# A minibinder against a PD(D/E)XK endonuclease domain-containing protein

The target, a PD(D/E)XK endonuclease domain-containing protein from Pseudomonadota, or possibly one domain of it: MKPEYIGEYGEIAVYKELLKQNYEVYRAASKIQEGWDIVVINNDQVIRIQVKTTILENKSTNNSFKIHDNYNILVLVVLSLRDEELSKQDNFYIMTKNEVMKIQGNNKLLSTTSSKGGKCTVIKEISENVNKWNKIKEFKNGKNN

The starting design, a 74-residue minibinder: MLREFEIAEASELAVEDGIVTVEATLDGVRLAIRVSSDVVEIRAFEDPDDPDIVIVVQRTADGRPSAFPVELEN

Structure prediction before any mutation:
């Protein structure tokens, strides 16, 4: 799959999931706009969502992303496209901006996977956030989320 | 509380090349929003994290729902 298709697939996957959960949701009108890809209107909140998408390859793949500052929640989408477990669903890792900043620290890029012995996995600090969709429902603008 | 702009009914006076200017107001602040003439739904919200930004959400008759930011001018 071409790299640009992977990103668009991930954005659509997040958008689809938010529709399934019955959110009022909008995709960014322009691909040039930085910082967020999706907006959710929820219980008096405007939630700006940035989406990053990766594939776990079984070789030394590090998936590191530039994270733009202009967002509230980051969703990492991990696709199940490339191994014997293709029947498994895609995984979503939901993190607030503050959580992402803590994981990234002073690094220029957010590292999302690690490789050992040819096996690529989501890093521990991110993996604990799997499918935490309640962070969107409970989000409050102006809080330390 | 989400702060939503009041949208004035579209004025056809500002139609240029399929673009319509819609006026939005909130607490005396006025904003001109330029959208395609086929937009059938528009809402605008103050960005709670940036007082100079308005988040516009829209739906066109033939398109998917979308959103874009607009900077306020004073």
């Amino acid at each position: 799959m071409k790299p640009e298709y992977i990103g668009e697939y991930g954005e659509i996957a997040v958008y689809k999931e938010l529709l399934k959960q019955n959110y009022e949701v909008y995709r960014a009108a322009s691909k040039i706009q930085e910082g967020w890809d999706i907006v959710v209107i929820n219980n008096d909140q405007v939630i700006r969502i940035q989406v990053k998408t990766t594939i776990l390859e079984n070789k030394s793949t590090n998936n590191s992303f530039k994270i733009h500052d202009n967002y509230n929640i980051l969703v990492l989408v991990v696709l199940s496209l490339r191994d014997e477990e293709l029947s498994k669903q895609d995984n979503f890792y939901i993190m607030t901006k503050n959580e992402v900043m803590k994981i990234q620290g002073n690094n220029k890029l957010l590292s999302t996977t690690s490789s050992k012995g040819g096996k690529c996995t989501v890093i521990k600090e991110i993996s604990e956030n799997v499918n935490k969709w309640n962070k969107i429902k409970e989000f409050k603008n102006g809080k330390n989320n | 509380m989400l702060r939503e702009f009041e949208i004035a009914e579209a004025s056809e006076l500002a139609v240029e090349d399929g673009i319509v200017t819609v006026e939005a107001t909130l607490d005396g602040v006025r904003l001109a929003i330029r959208v395609s003439s086929d937009v059938v739904e528009i809402r605008a919200f103050e960005d709670p994290d940036d007082p100079d930004i308005v988040i516009v959400v829209q739906r066109t008759a033939d398109g998917r729902p979308s959103a874009f930011p607009v900077e306020l001018e004073n």

The site centred on the target's β-strands. The binder's fifth strand paired with the target backbone at Arg27 and Ala29, while its third and fourth strands covered target Tyr26, Val39, Ile41 and Val46. Salt bridges reached target Glu24 and Arg48, and the binder's N-terminus lay along target Asp44.

All structures and binding effects here were computed, not measured, and may be mistaken.

## The fifth strand and the N-terminus

The first design carried F68L, at a fifth-strand phenylalanine that rested on target Ala29. Predicted binding went down from the start. Leucine only grazed target Ala29, Gln33 and Trp36, and binder Asp49 lost its hydrogen bond to target Asn72. The smaller side chain probably covered this patch less well.

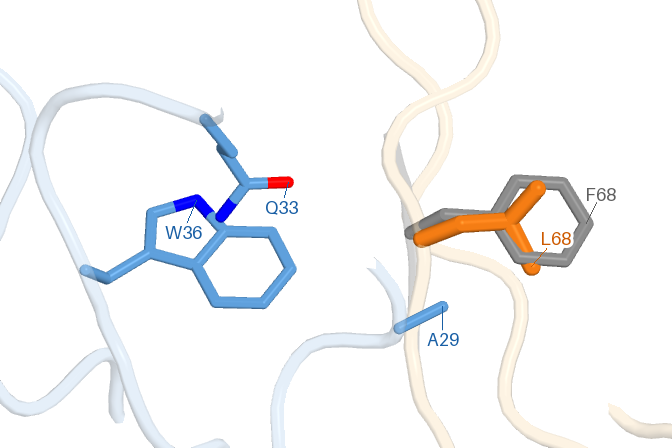
F68L beside target Ala29, Gln33 and Trp36, with the old side chain gray, the new one orange and target residues blue. Throughout, dashed lines are the polar contacts of just the one model drawn; only those that persist from model to model count as bonds in the text.

L2I changed an N-terminal leucine that packed against target Asp44 and Val46 and shared a backbone hydrogen bond with Asp44. The computed consequence was a gain in binding, making this the best design so far. Isoleucine kept the backbone bond and Val46 and reached target Asn141, while binder Met1 took over the packing on Asp44. Its β-branched shape may have suited an extended chain here.

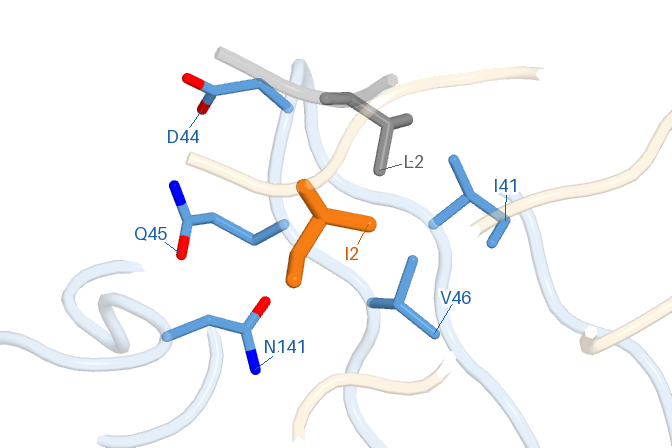
L2I with target Asp44, Val46 and Asn141.

S66Y/A67F enlarged two fifth-strand residues. Binder Ser66 had touched target Ala29, and binder Ala67 had bonded to the backbone of target Arg27 and Ala29 while facing Trp36 and Val39. If tested, the pair would be expected to fall far behind the best design so far. No reliable binding pose emerged. Aromatic rings may have kept the paired strands apart, though neither substitution was tried alone.

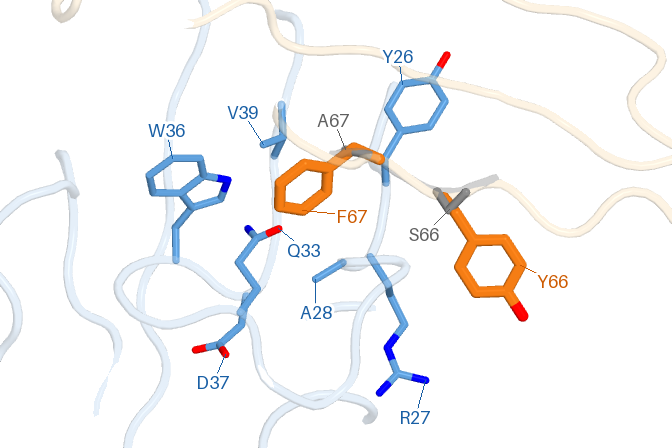
S66Y/A67F with target Tyr26, Arg27, Trp36 and Val39.

M1S shortened the binder's first residue, which lay against target Asp44. Predicted binding dropped sharply, and the binder's position became uncertain. So modest a contact did not readily explain so large an effect.

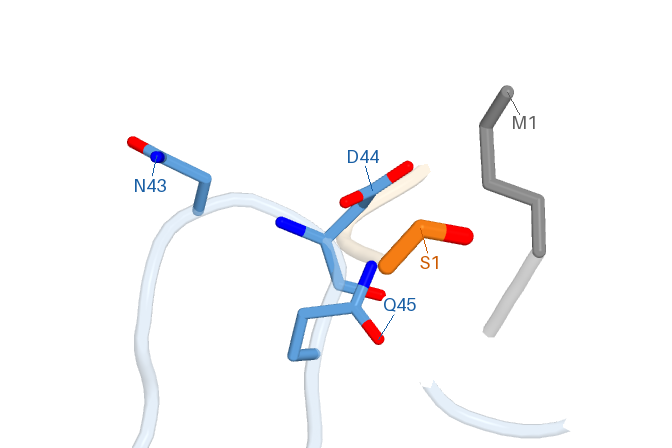
M1S laid onto the earlier design's pose, near target Asn43, Asp44 and Gln45.

## Around target Tyr26

V57I added a carbon to the fourth-strand valine that sat on target Tyr26. The modelled result was a large loss of binding. Isoleucine still met Tyr26, but binder Ile55 and Ala67 both lost target Val39, and Ile55 also left Trp36. Even this little extra bulk seemed to disturb the neighbouring packing.

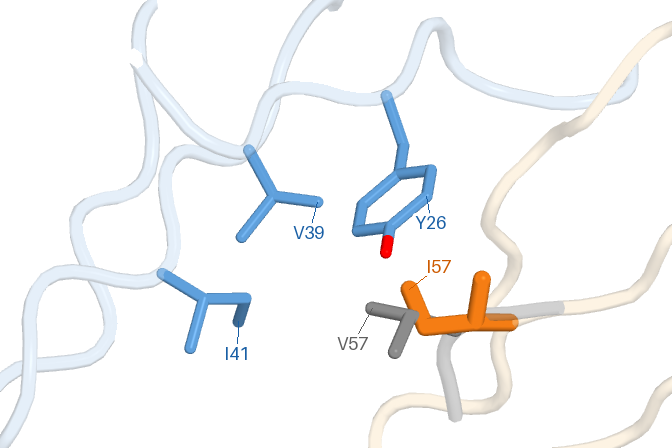
V57I with target Tyr26, Val39 and Ile41.

D47W/P65Q/F68W replaced a loop aspartate salt-bridged to target Arg48, a fifth-strand proline on target Tyr26, and the phenylalanine that now only brushed target Ala29 and Trp36. In a test, this design would be expected to trail the best design so far. Binder Trp47 traded the salt bridge for packing on target Trp36 and Arg48, and binder Trp68 lay on Ala29. Binder Gln65 kept Tyr26, hydrogen-bonded to the backbone of target Val25, and paired its own backbone with Arg27. The lost charge pair may have outweighed these additions, but the effects could not be separated.

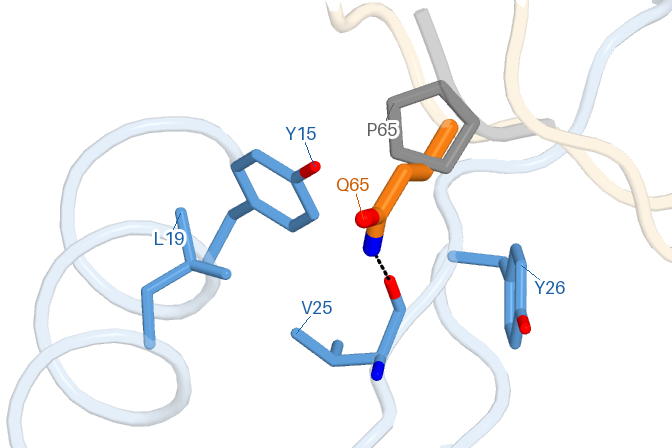
P65Q with target Tyr15, Leu19, Val25 and Tyr26.

M1S/P65K/P69T changed the methionine on target Asp44, the proline on target Tyr26, and another fifth-strand proline against target Gln33 and Trp36. Predicted binding went up, and all three substitutions were carried forward. Binder Ser1 still touched Asp44, and binder Thr69 kept Trp36. Like glutamine, Lys65 stayed on Tyr26 and bonded to the backbone of target Val25 and Arg27. Proline lacks a backbone NH, so replacing it plausibly extended the strand pairing, although no design isolated that effect. The earlier penalty for M1S evidently depended on the surrounding sequence.

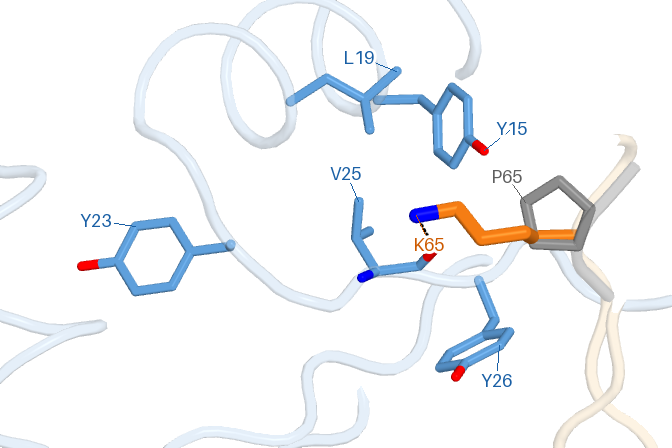
P65K with target Tyr15, Leu19, Val25 and Tyr26.

I2L/K65L put leucine at two binder positions. Ile2 had lain along target Asp44, Gln45 and Val46, with its backbone bond to Asp44, and Lys65 had engaged target Val25, Tyr26 and Arg27. For complex formation, the prediction was a heavy loss, with no dependable pose. The design undid the favorable L2I and removed the amine available to Val25, and either could have contributed.

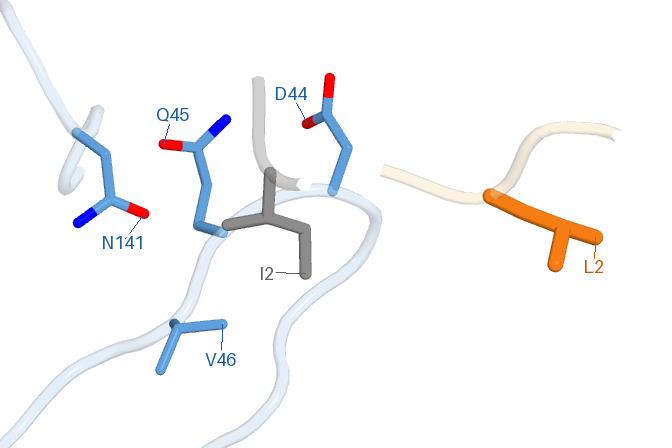
I2L laid onto the earlier design's pose, with target Asp44, Gln45, Val46 and Asn141.

V57R/K65R introduced arginine at both binder residues touching target Tyr26, including the lysine bonded to Val25 and Arg27. Put to the test, it would be expected to finish well behind the best design so far. Binder Arg57 packed on target Tyr26 and Ile41 and formed a salt bridge with Glu24, but binder Arg43 lost its own bridge to that glutamate. Binder Arg65 kept the Val25 bond without the Arg27 pairing, and binder Ile2 lost its backbone bond to target Asp44. The new charge pair apparently just replaced an old one while the interface shifted.

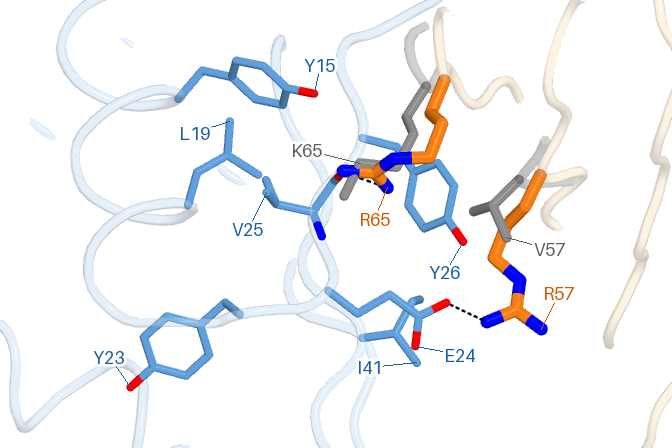
V57R/K65R with target Glu24, Val25, Tyr26 and Ile41.

## The central strands and flanking loops

F45Y/K65M/A67K altered the third-strand phenylalanine on target Ile41 and Val46, the lysine at target Val25, Tyr26 and Arg27, and the strand-pairing alanine facing target Trp36 and Val39. Computed binding fell steeply, and the binder could not be placed with confidence. A hydroxyl and a long charged side chain directed at hydrophobic surface were plausible causes, as was the lost amine at binder position 65.

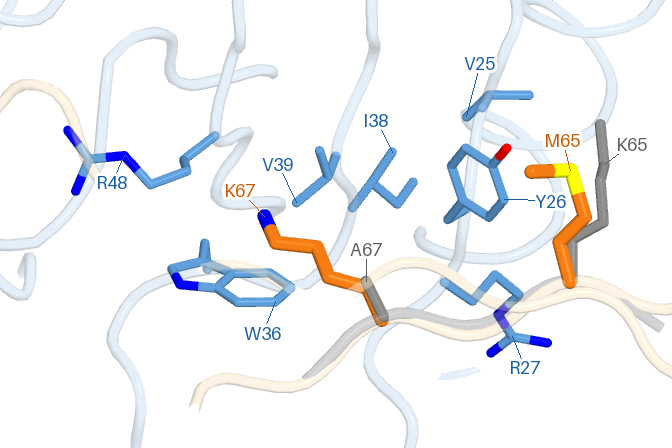
K65M/A67K laid onto the earlier design's pose, with target Val25, Tyr26, Trp36 and Val39.

E6R reversed the charge of a binder loop residue with no lasting target contact. It made essentially no difference to predicted binding and was not kept. Arginine found no partner either, which probably explained the indifference, although binder Ser1 slipped off target Asp44 and binder Ile55 off target Val39.

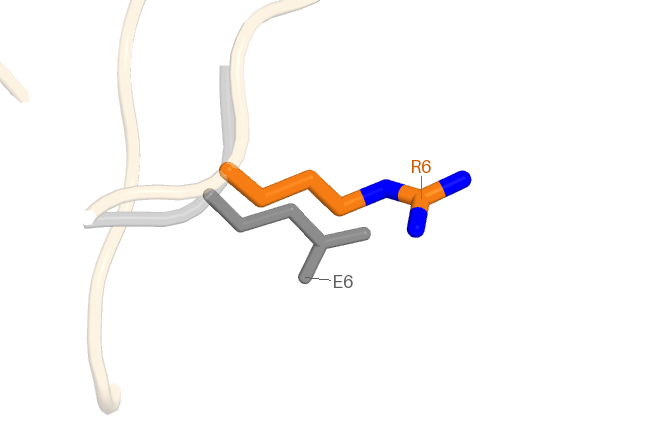
E6R, with no target residue close enough to be drawn.

I2V/D47F/D49N shortened the isoleucine along target Asp44, Gln45 and Val46 and neutralized two loop aspartates. Binder Asp47 only skimmed target Arg48 at this stage, whereas binder Asp49 salt-bridged to it and hydrogen-bonded to Asn72. The forecast for a test placed this design behind the best design so far. Binder Val2 touched target Val46 and Asn141 but lost the Asp44 backbone bond. Binder Phe47 packed on Val46 and Arg48, Asn49 held no stable contact, and Lys65 lost its pairing with target Arg27. Added hydrophobic packing seemingly could not repay the lost polar bonds.

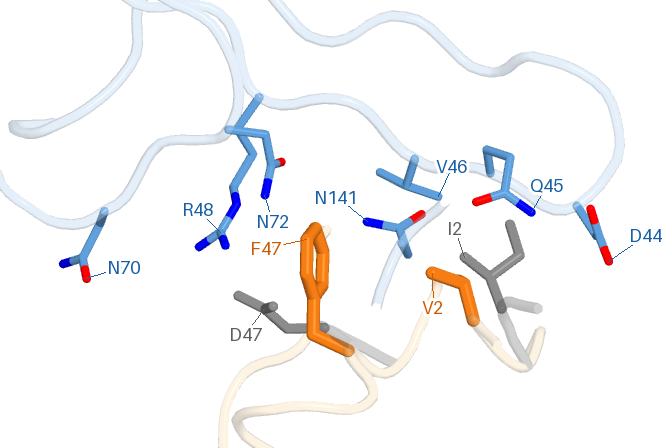
I2V/D47F with target Asp44, Val46, Arg48 and Asn141.

## The fourth and fifth strands

V57R was then made alone, at the valine on target Tyr26. Modelled binding decreased greatly. The arginine hydrogen-bonded to Tyr26, packed on it and on target Ile41, and again took target Glu24 from binder Arg43. Binder Ile2 again lost its backbone bond to target Asp44. This substitution was thus sufficient for a large predicted loss, and, as with isoleucine, size was the likely difficulty.

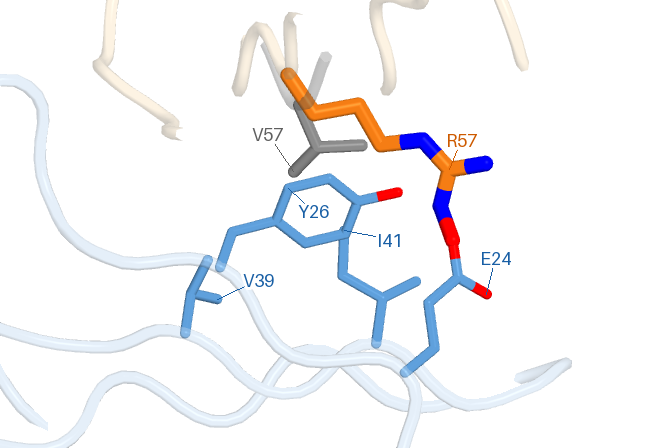
V57R with target Glu24, Tyr26, Val39 and Ile41.

D47E/I55V/K65Y changed the aspartate skimming target Arg48, the fourth-strand isoleucine on target Val39 and Arg48, and the lysine at target Val25, Tyr26 and Arg27. The computed effect on association was a large loss. Binder Glu47 made a salt bridge with Arg48, and binder Val55 touched target Val39 and Val46. Binder Tyr65 retained Tyr26 and the Arg27 pairing but not the Val25 bond. That missing bond, or the smaller residue at position 55, may have mattered, but the contacts hardly accounted for the size of the drop.

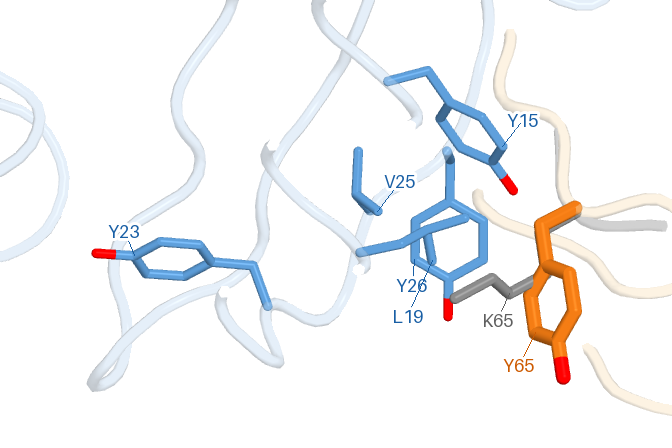
K65Y with target Tyr15, Leu19, Val25 and Tyr26.

P48N/V57M/K65P replaced a loop proline on target Val46 and Asn141, the valine on target Tyr26, and the lysine bonded to target Val25 and Arg27. Were it tested, it would be expected to land far below the best design so far. It yielded no trustworthy pose. Proline could not donate the hydrogen bonds that lysine had, and methionine again enlarged position 57, though the blame could not be apportioned.

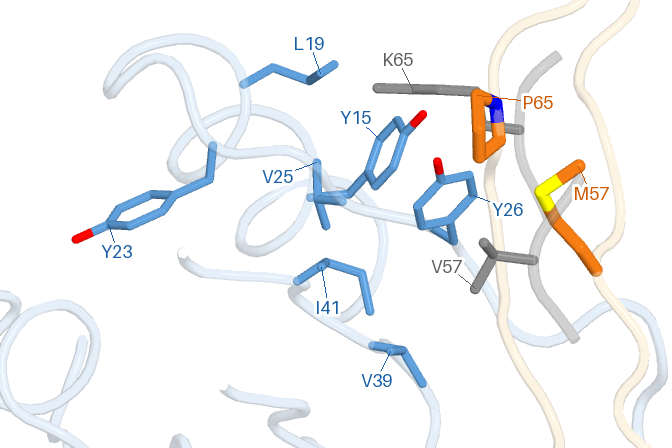
V57M/K65P laid onto the earlier design's pose, with target Val25, Tyr26, Val39 and Ile41.

S36P/S66T changed a second-strand serine with no persistent target contact and the fifth-strand serine on target Ala29. Predicted binding rose, and both substitutions were kept. Binder Pro36 stayed clear of the target, and Thr66 remained on Ala29. Elsewhere, binder Ser1 gained a hydrogen bond to target Asp44, while binder Asp49 lost its bond to target Asn72. Threonine favors β-strands and proline restricts the backbone, so either may have steadied the binder's fold.

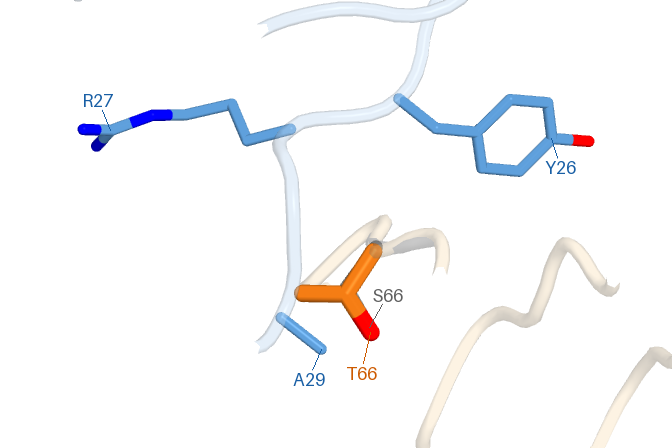
S66T with target Tyr26, Arg27 and Ala29.

## What the target wants from a binder

The best design overall combined M1S/L2I/S36P/P65K/S66T/P69T. It was predicted to bind far better than the start, with a confidently modelled interface.

Its sequence was: SIREFEIAEASELAVEDGIVTVEATLDGVRLAIRVPSDVVEIRAFEDPDDPDIVIVVQRTADGRKTAFTVELEN

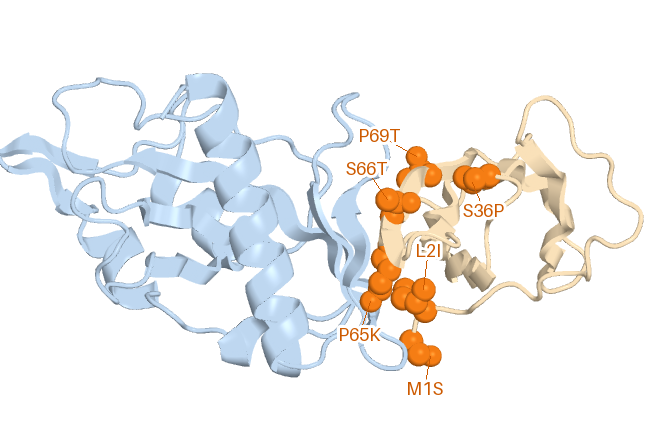
The whole final complex, with the target pale blue, the binder pale orange and side chains that differ from the start as orange spheres.

The predictions favored a binder strand paired with the target backbone at Arg27 and Ala29. Along it, they favored lysine at binder position 65, lying on target Tyr26 and bonding to Val25, a compact threonine at 66, and a small alanine at 67 facing target Trp36 and Val39. Much of this evidence came from combined substitutions. Clearer single-site preferences were valine at 57 against Tyr26, phenylalanine over leucine at 68, and isoleucine over leucine at 2, beside target Asp44 and Val46.

The favored designs also kept binder Phe45 and Ile55 over the target's strands, Pro48 against target Val46 and Asn141, Arg43 opposite target Glu24, and Asp47 and Asp49 near target Arg48. The predictions argued most clearly against enlarging position 57. More tentatively, they discouraged bulky residues at 66 and 67, hydrophobic replacements for Lys65, and stripping the acidic loop of its charge.